Reading a minibinder's interface with a glycosyltransferase

A phenylalanine sits in a loop of the target, just past a pair of leucines on a strand and close to an aspartate. The protein is a Hyphomicrobiales glycosyltransferase involved in cell wall biosynthesis, possibly a single domain of it, and its partner is a 64-residue minibinder. All structures here, and all verdicts on whether a replacement helps, harms or maintains binding, are computed rather than measured.

Target: MIGFAIESVLAQSVEDFELLVVGDGCAPGTAEIVSGYCDQRIRFFDLPKAPFFGYANRNVAMREARGKYIGFAADDDLLFPDHLEILLKGLQAGSALAYSQALWVSTDGISAPFMTNLTADDELATFMERRNSIPASCFLYRADSLPVRDAWPEDVESAADWILWRRIIRENPNQPIFYCRTPTVLQR

Starting binder: MKNNGIILQSKEALKNMSLEKLLEAISEARDIIAETDDDYIPIFTLEPNEDGTGEITETKIIKR

Computed backbone of the complex, before any changes:
Amino acid sequence: MIGFAIESVLAQSVEDFELLVVGDGCAPGTAEIVSGYCDQRIRFFDLPKAPFFGYANRNVAMREARGKYIGFAADDDLLFPDHLEILLKGLQAGSALAYSQALWVSTDGISAPFMTNLTADDELATFMERRNSIPASCFLYRADSLPVRDAWPEDVESAADWILWRRIIRENPNQPIFYCRTPTVLQR
Amino acid sequence: MKNNGIILQSKEALKNMSLEKLLEAISEARDIIAETDDDYIPIFTLEPNEDGTGEITETKIIKR
């Protein structure tokens, strides 16, 4: 799973990025898989398990990040080749936060993708108040939209991504949210 | 409250497809989603071809 996620990031049409792979108490074979990629953009943080979903370990990597724009890829999500290109256009045009949609594909079932339009007032209100409805892999944001890079909440059991997106929105009220209807993430 | 999303119904063949071929097979779904009115959800069925590619064989559209 992680191998395909790494490959989807490395295959992006945008080439100027760093890929920070955060190991959070990972299995012995995971470091071998990551080390097998001979790409200088990869930096591996092989860290002991942190509480919850390892948000503190993400912040270890975030303190080392140098990019103007920040995105995430879950180890079981895949990015379409144009994911970064599409979302960067929104950020470069003045948005603090850009996001797309995901498709969910299973071997034996019907799945509902995550279609949320934050440019519609009622859907934005629902997202801000009640429902974490957009997968983290769908987002990019501008690093200077927050005062710090290590902005993952560390003391929550889940949905730290939802807290992060809502903070970016609240702290940048005069900047539009870039919404791309075209899915750029595949969830398995 | 609106329904979230697009449903892909796939068969066993996804286990046998490379990442590149899977992404190619669903590229049409991306176009349909981009063109579908925000009040509706397209639902897709993906089927494999003999050459290792895939195709969308059914599209249903339901209200969000």

Each variant is made from the running best, initially the starting binder, and compared with it. Replaced residues belong to the binder, and the residues they touch belong to the target.

What happens with phenylalanine in place of Ile26, which rests against Phe80 and Leu186 from the second helix? Binding is predicted to stay about the same, so the isoleucine remains. The binder shifts, and the ring keeps Leu186 but trades Phe80 for Leu103 and Val105, apparently an even exchange.

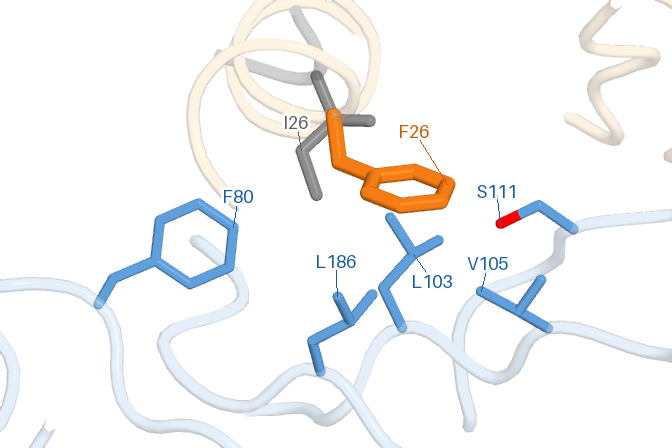
Phenylalanine (orange) in place of Ile26 (gray), with the target's Phe80, Leu103, Val105 and Leu186 in blue. Dashes in these pictures mark polar contacts in a single prediction; the text counts only contacts that most of the models share.

How about glutamate in place of Asp38, a loop residue that forms a salt bridge with Arg181 and lies near the like-charged Glu123? Predicted binding hardly moves, and aspartate stays. The longer acid loses the bridge and remains near Glu123, suggesting that this bridge is dispensable here.

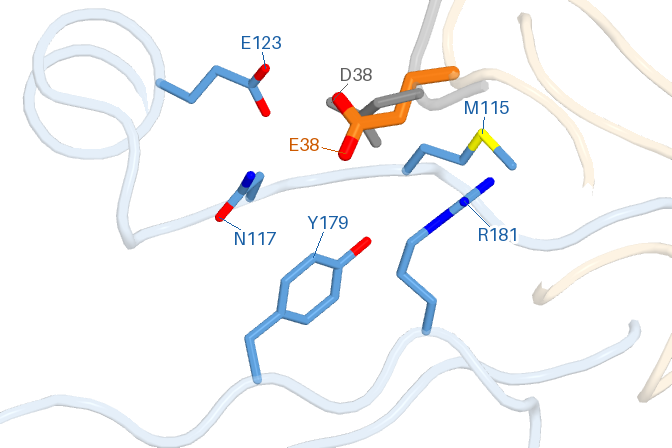
Glutamate in place of Asp38, with Glu123 and Arg181.

What does isoleucine do in place of Leu14, a first-helix residue with no steady target contact? The variant is expected to bind about as well and is set aside. Isoleucine reaches Gly109, but a glycine offers little surface to bury.

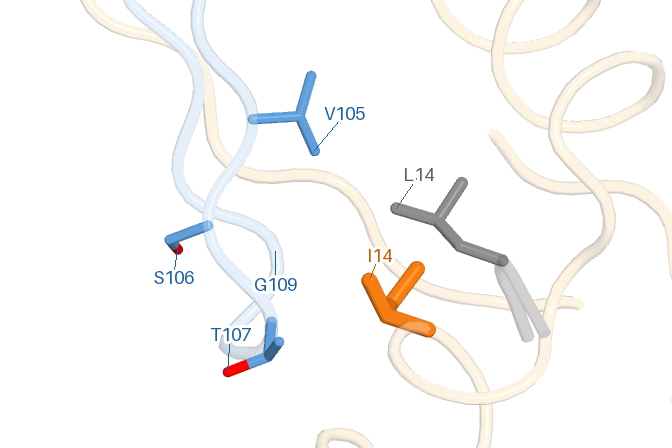
Isoleucine in place of Leu14, near Thr107 and Gly109.

What follows from proline in place of Leu19, which meets Leu78 near the start of the second helix? This variant is expected to be a far stronger binder and becomes the running best. Proline keeps Leu78 and adds Phe4, while the binder's Leu23 takes over Leu186 from Ile26. Proline often suits a helix's first turn, and its compact ring may seat this end more snugly.

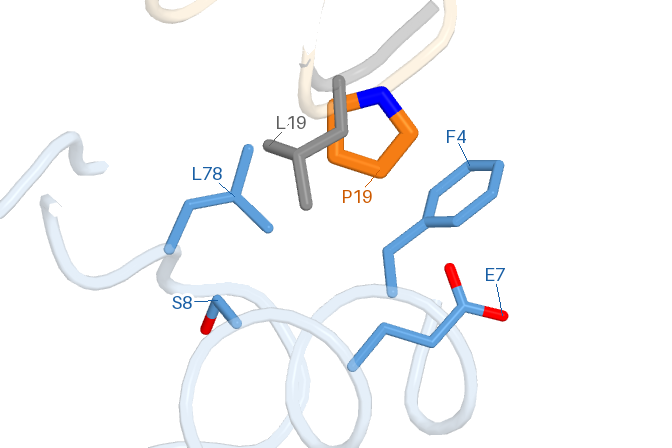
Proline in place of Leu19, with Phe4 and Leu78.

What about valine in place of Ile33, which touches Leu103, Pro113 and Pro183 and hydrogen-bonds to Arg181 through its backbone? The variant is predicted to bind better and is carried forward. Valine retains only the prolines, but the binder's Leu23, Ile26 and Ala34 gain Leu78, Leu186 and Arg181, respectively. A slightly smaller side chain may let the whole helix settle.

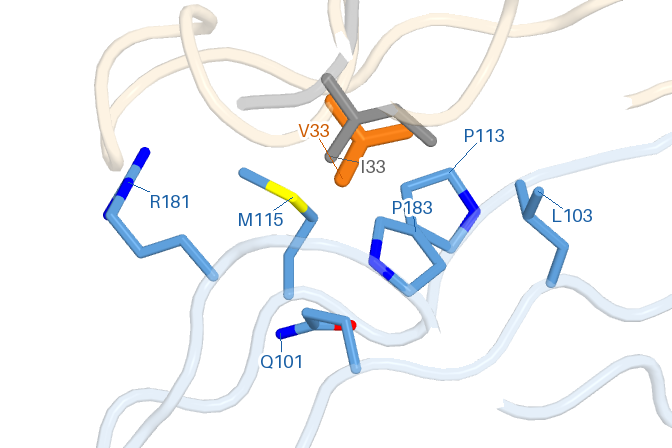
Valine in place of Ile33, with Leu103, Pro113 and Pro183.

How does tryptophan fare in place of Val33, which lies against Pro113 and Pro183? It is predicted to bind far worse, so valine stays. Tryptophan keeps Pro183 but exchanges Pro113 for Gln101 and Ala112. The binder moves, breaking the hydrogen bonds from its Lys11 to Asp108 and its Asp38 to Asn117. The ring is probably too bulky.

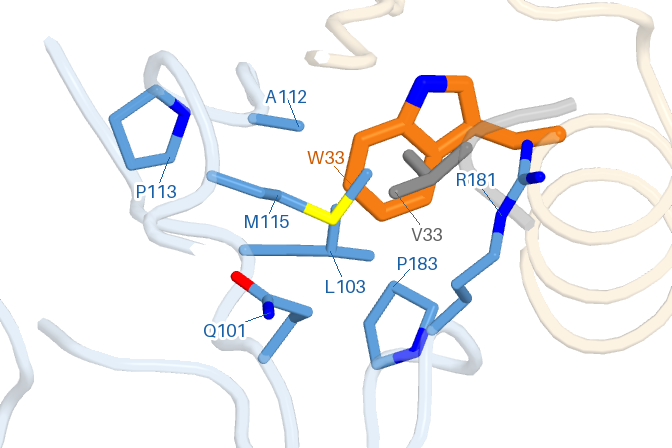
Tryptophan in place of Val33, with Gln101, Ala112, Pro113 and Pro183.

And alanine in place of Val33, against the same prolines? This variant is expected to be a weaker binder and is dropped. Alanine reaches only Pro183, the binder again shifts, and the same hydrogen bonds break. Alanine seems to underfill a space that valine fits best among the residues tried.

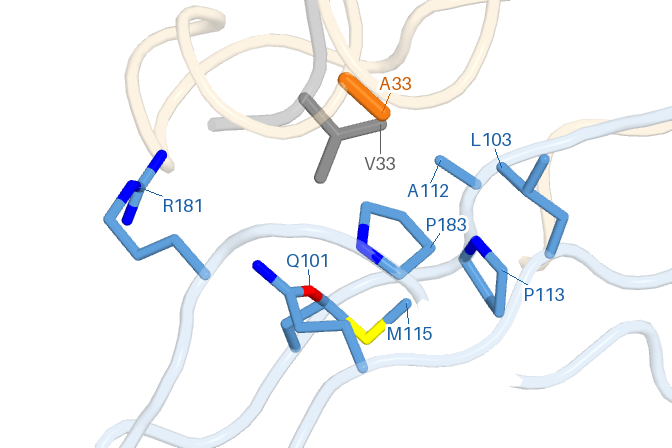
Alanine in place of Val33, with Pro113 and Pro183.

What is the effect of glutamate in place of Lys11, which leans on Asp108 from the first helix and hydrogen-bonds to its backbone? The variant is predicted to bind worse, and lysine is retained. Glutamate leaves Asp108 for Thr107, plausibly because the acids repel each other.

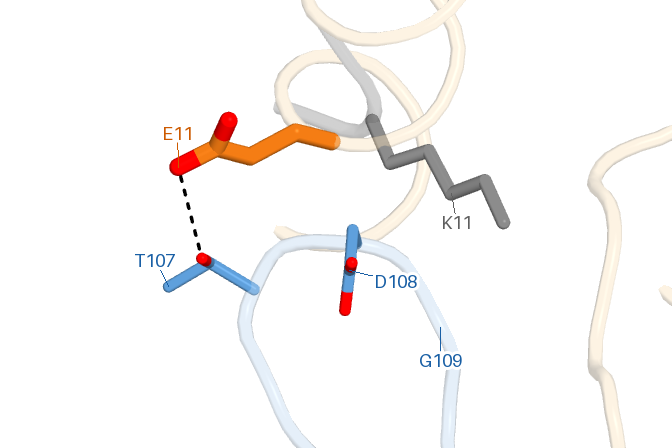
Glutamate in place of Lys11, with Thr107 and Asp108.

What comes of phenylalanine in place of Pro19, which nestles against Phe4 and Leu78? A weaker binder is expected, so proline stays. Phenylalanine keeps both partners and adds Ser8, but the binder's Leu23 loses Leu78. The bulkier ring may prop the helix away from the surface.

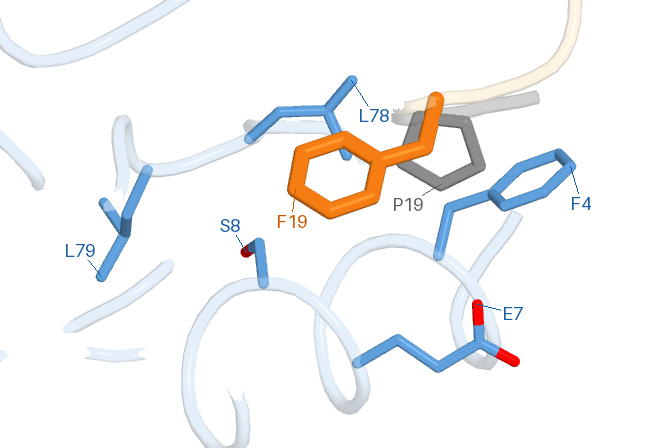
Phenylalanine in place of Pro19, with Phe4, Ser8 and Leu78.

What happens with serine in place of Arg30? This second-helix arginine lies along Phe80, Thr182 and Pro183, forms a salt bridge with Asp82 and hydrogen-bonds to the Pro183 backbone. The variant is predicted to bind far worse and is discarded. Serine keeps only the Pro183 interactions, hydrogen bond included, so the arginine's reach and charge are probably what is missed.

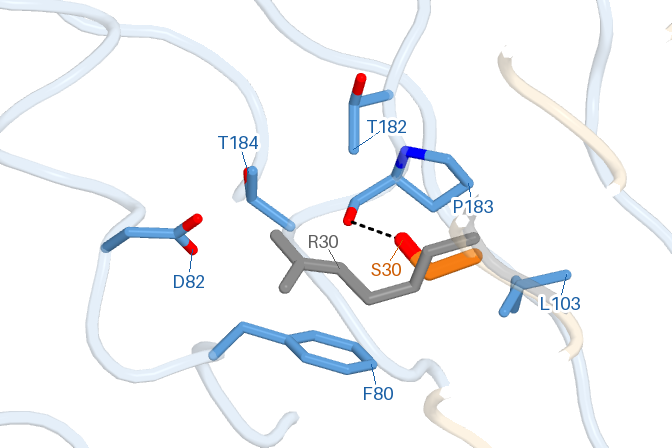
Serine in place of Arg30, with Phe80, Asp82, Thr182 and Pro183.

How about arginine in place of Ile7, a first-helix residue without a steady partner on the target? The variant is expected to be a stronger binder and becomes the running best. Arginine has no steady partner either, though the binder's Lys11 moves from Asp108 to Thr107 and its Leu22 gains Leu78. Attraction toward Asp108 is conceivable, but the contacts do not explain the gain.

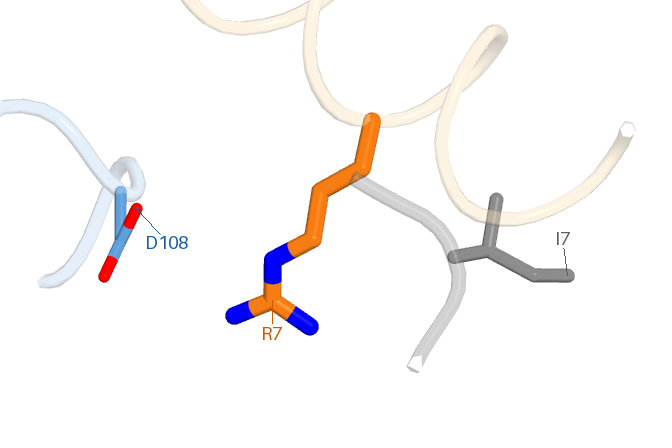
Arginine in place of Ile7, near Asp108, with the old binder laid onto the new pose.

What does leucine do in place of Pro19, which now touches Phe4, Glu7 and Leu78? Restoring the original residue is predicted to make binding worse, so proline remains. Leucine exchanges Phe4 for Ser8, and the binder's Leu22 and Leu23 both lose Leu78. As with phenylalanine, a larger side chain seems to hinder packing by its neighbors.

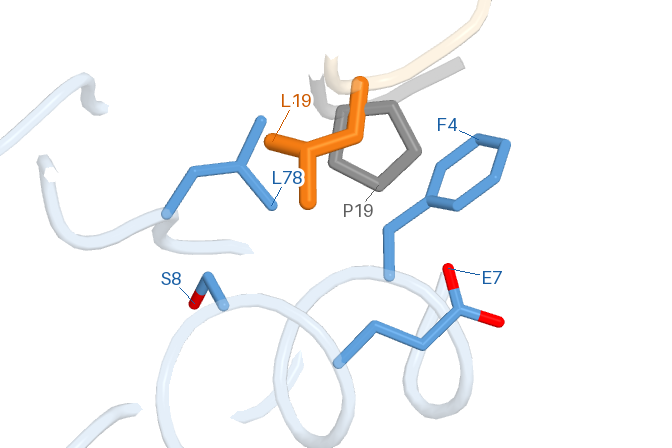
Leucine in place of Pro19, with Phe4, Glu7, Ser8 and Leu78.

What about tyrosine in place of Phe44, a strand residue that touches Leu103 and Ser111 and pairs backbones with the latter? This variant is expected to be a far weaker binder and is dropped. The Ser111 interactions survive, but the Leu103 contact disappears. The added hydroxyl is probably unwelcome in a close, nonpolar space.

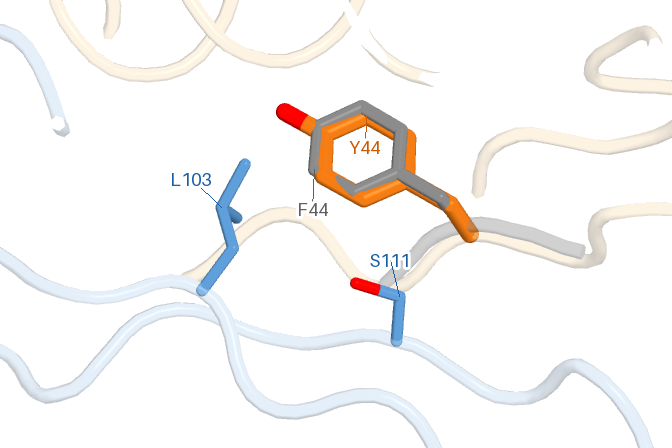
Tyrosine in place of Phe44, with Leu103 and Ser111.

How does aspartate fare in place of Glu50, a loop residue with no steady target contact? Predicted binding is essentially unchanged, and glutamate stays. Aspartate carries the same charge and also lies away from the target.

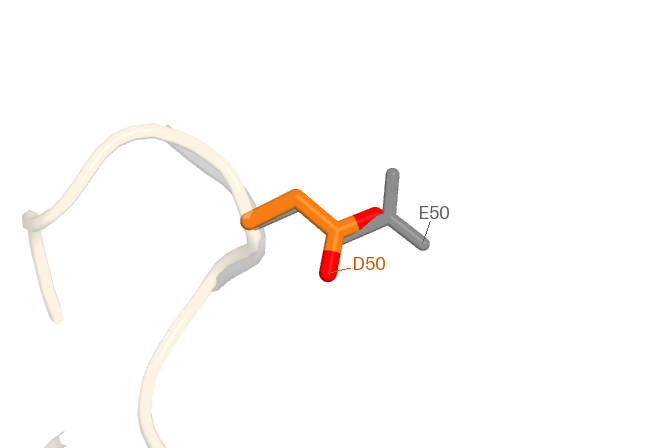
Aspartate in place of Glu50, with no target residue close enough to draw.

What follows from threonine in place of Ser10, which has no lasting target contact from the first helix? The variant is expected to bind similarly and is not kept. Threonine only grazes Thr107 and Asp108, probably too lightly to matter.

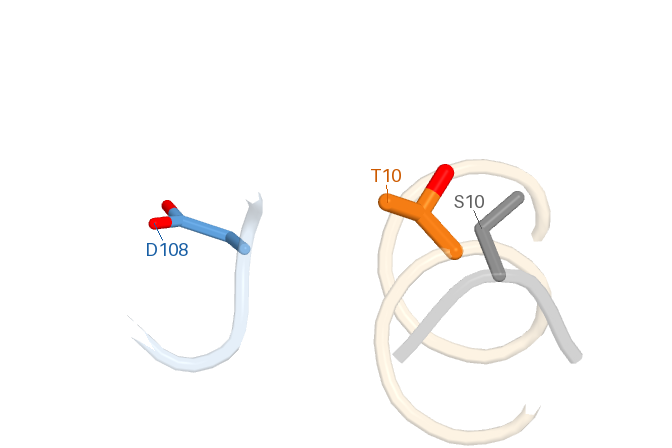
Threonine in place of Ser10, near Asp108.

What is the effect of glutamine in place of Lys11, now resting on Thr107? Binding is predicted to hold level, and lysine stays. Glutamine hydrogen-bonds to Asp108 instead. Taken with the glutamate result, this suggests that avoiding negative charge here matters more than supplying positive charge.

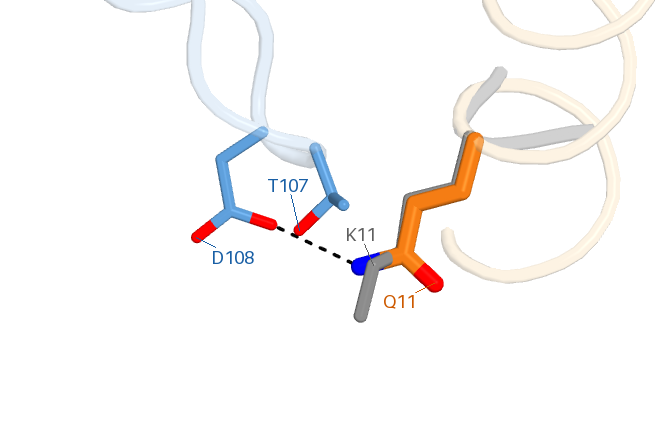
Glutamine in place of Lys11, with Thr107 and Asp108.

What does phenylalanine in place of Ile26 do in the current running best, where isoleucine again touches Phe80 and Leu186? Predicted binding is once more about equal, so isoleucine remains. The ring keeps both partners and adds Leu103, Val105 and Ser111, while the binder's Leu22 loses Leu78. A wider footprint need not improve the prediction.

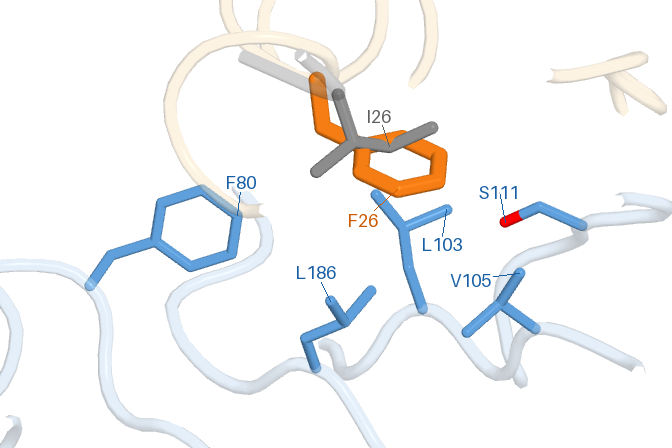
Phenylalanine in place of Ile26, with Phe80, Leu103, Val105, Ser111 and Leu186.

And glutamate in place of Ser27, which just brushes Phe80 from the second helix? The variant is expected to bind comparably and is set aside. Glutamate also only skims Phe80, as would fit a position on the rim.

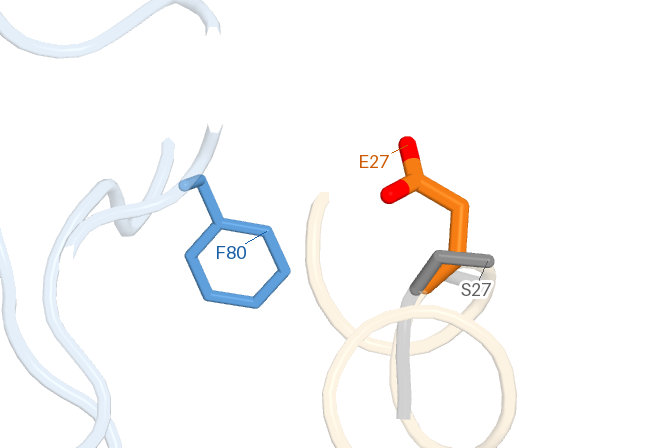
Glutamate in place of Ser27, near Phe80.

The best design overall carries arginine in place of Ile7, proline in place of Leu19 and valine in place of Ile33, and is predicted to bind far better than the starting binder.

Its sequence: MKNNGIRLQSKEALKNMSPEKLLEAISEARDIVAETDDDYIPIFTLEPNEDGTGEITETKIIKR

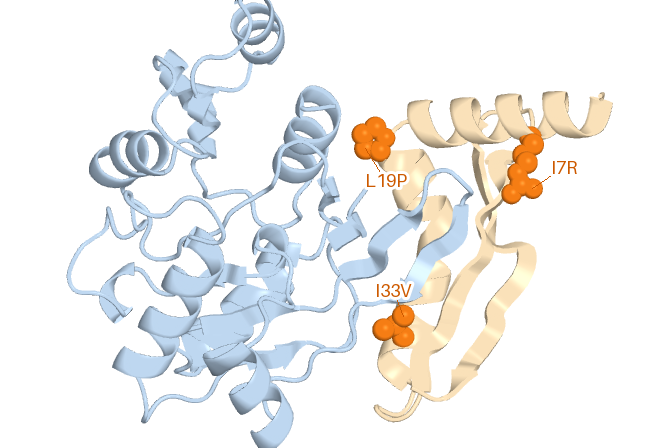
The final complex, with the target pale blue, the binder pale orange and the replaced side chains as orange spheres.

Against this target, the predictions favor a helix laid across a nonpolar patch, with the binder's Leu22, Leu23 and Ile26 covering the target's Leu78, Phe80 and Leu186. They favor compact proline at binder position 19 against Phe4 and Leu78, a long, positive arginine at 30 reaching Asp82, and valine at 33 against Pro113 and Pro183. Alongside, a binder strand pairs with the target's Gly109 and Ser111 and presents phenylalanine at 44 to Leu103. Arginine is preferred to isoleucine at binder position 7, for unclear reasons, while 10, 14, 26, 27, 38 and 50 tolerate the replacements tried. The predictions argue against bulk at 19, a much larger or smaller side chain at 33, a short one at 30, a ring hydroxyl at 44 and an acid at 11 beside the target's Asp108.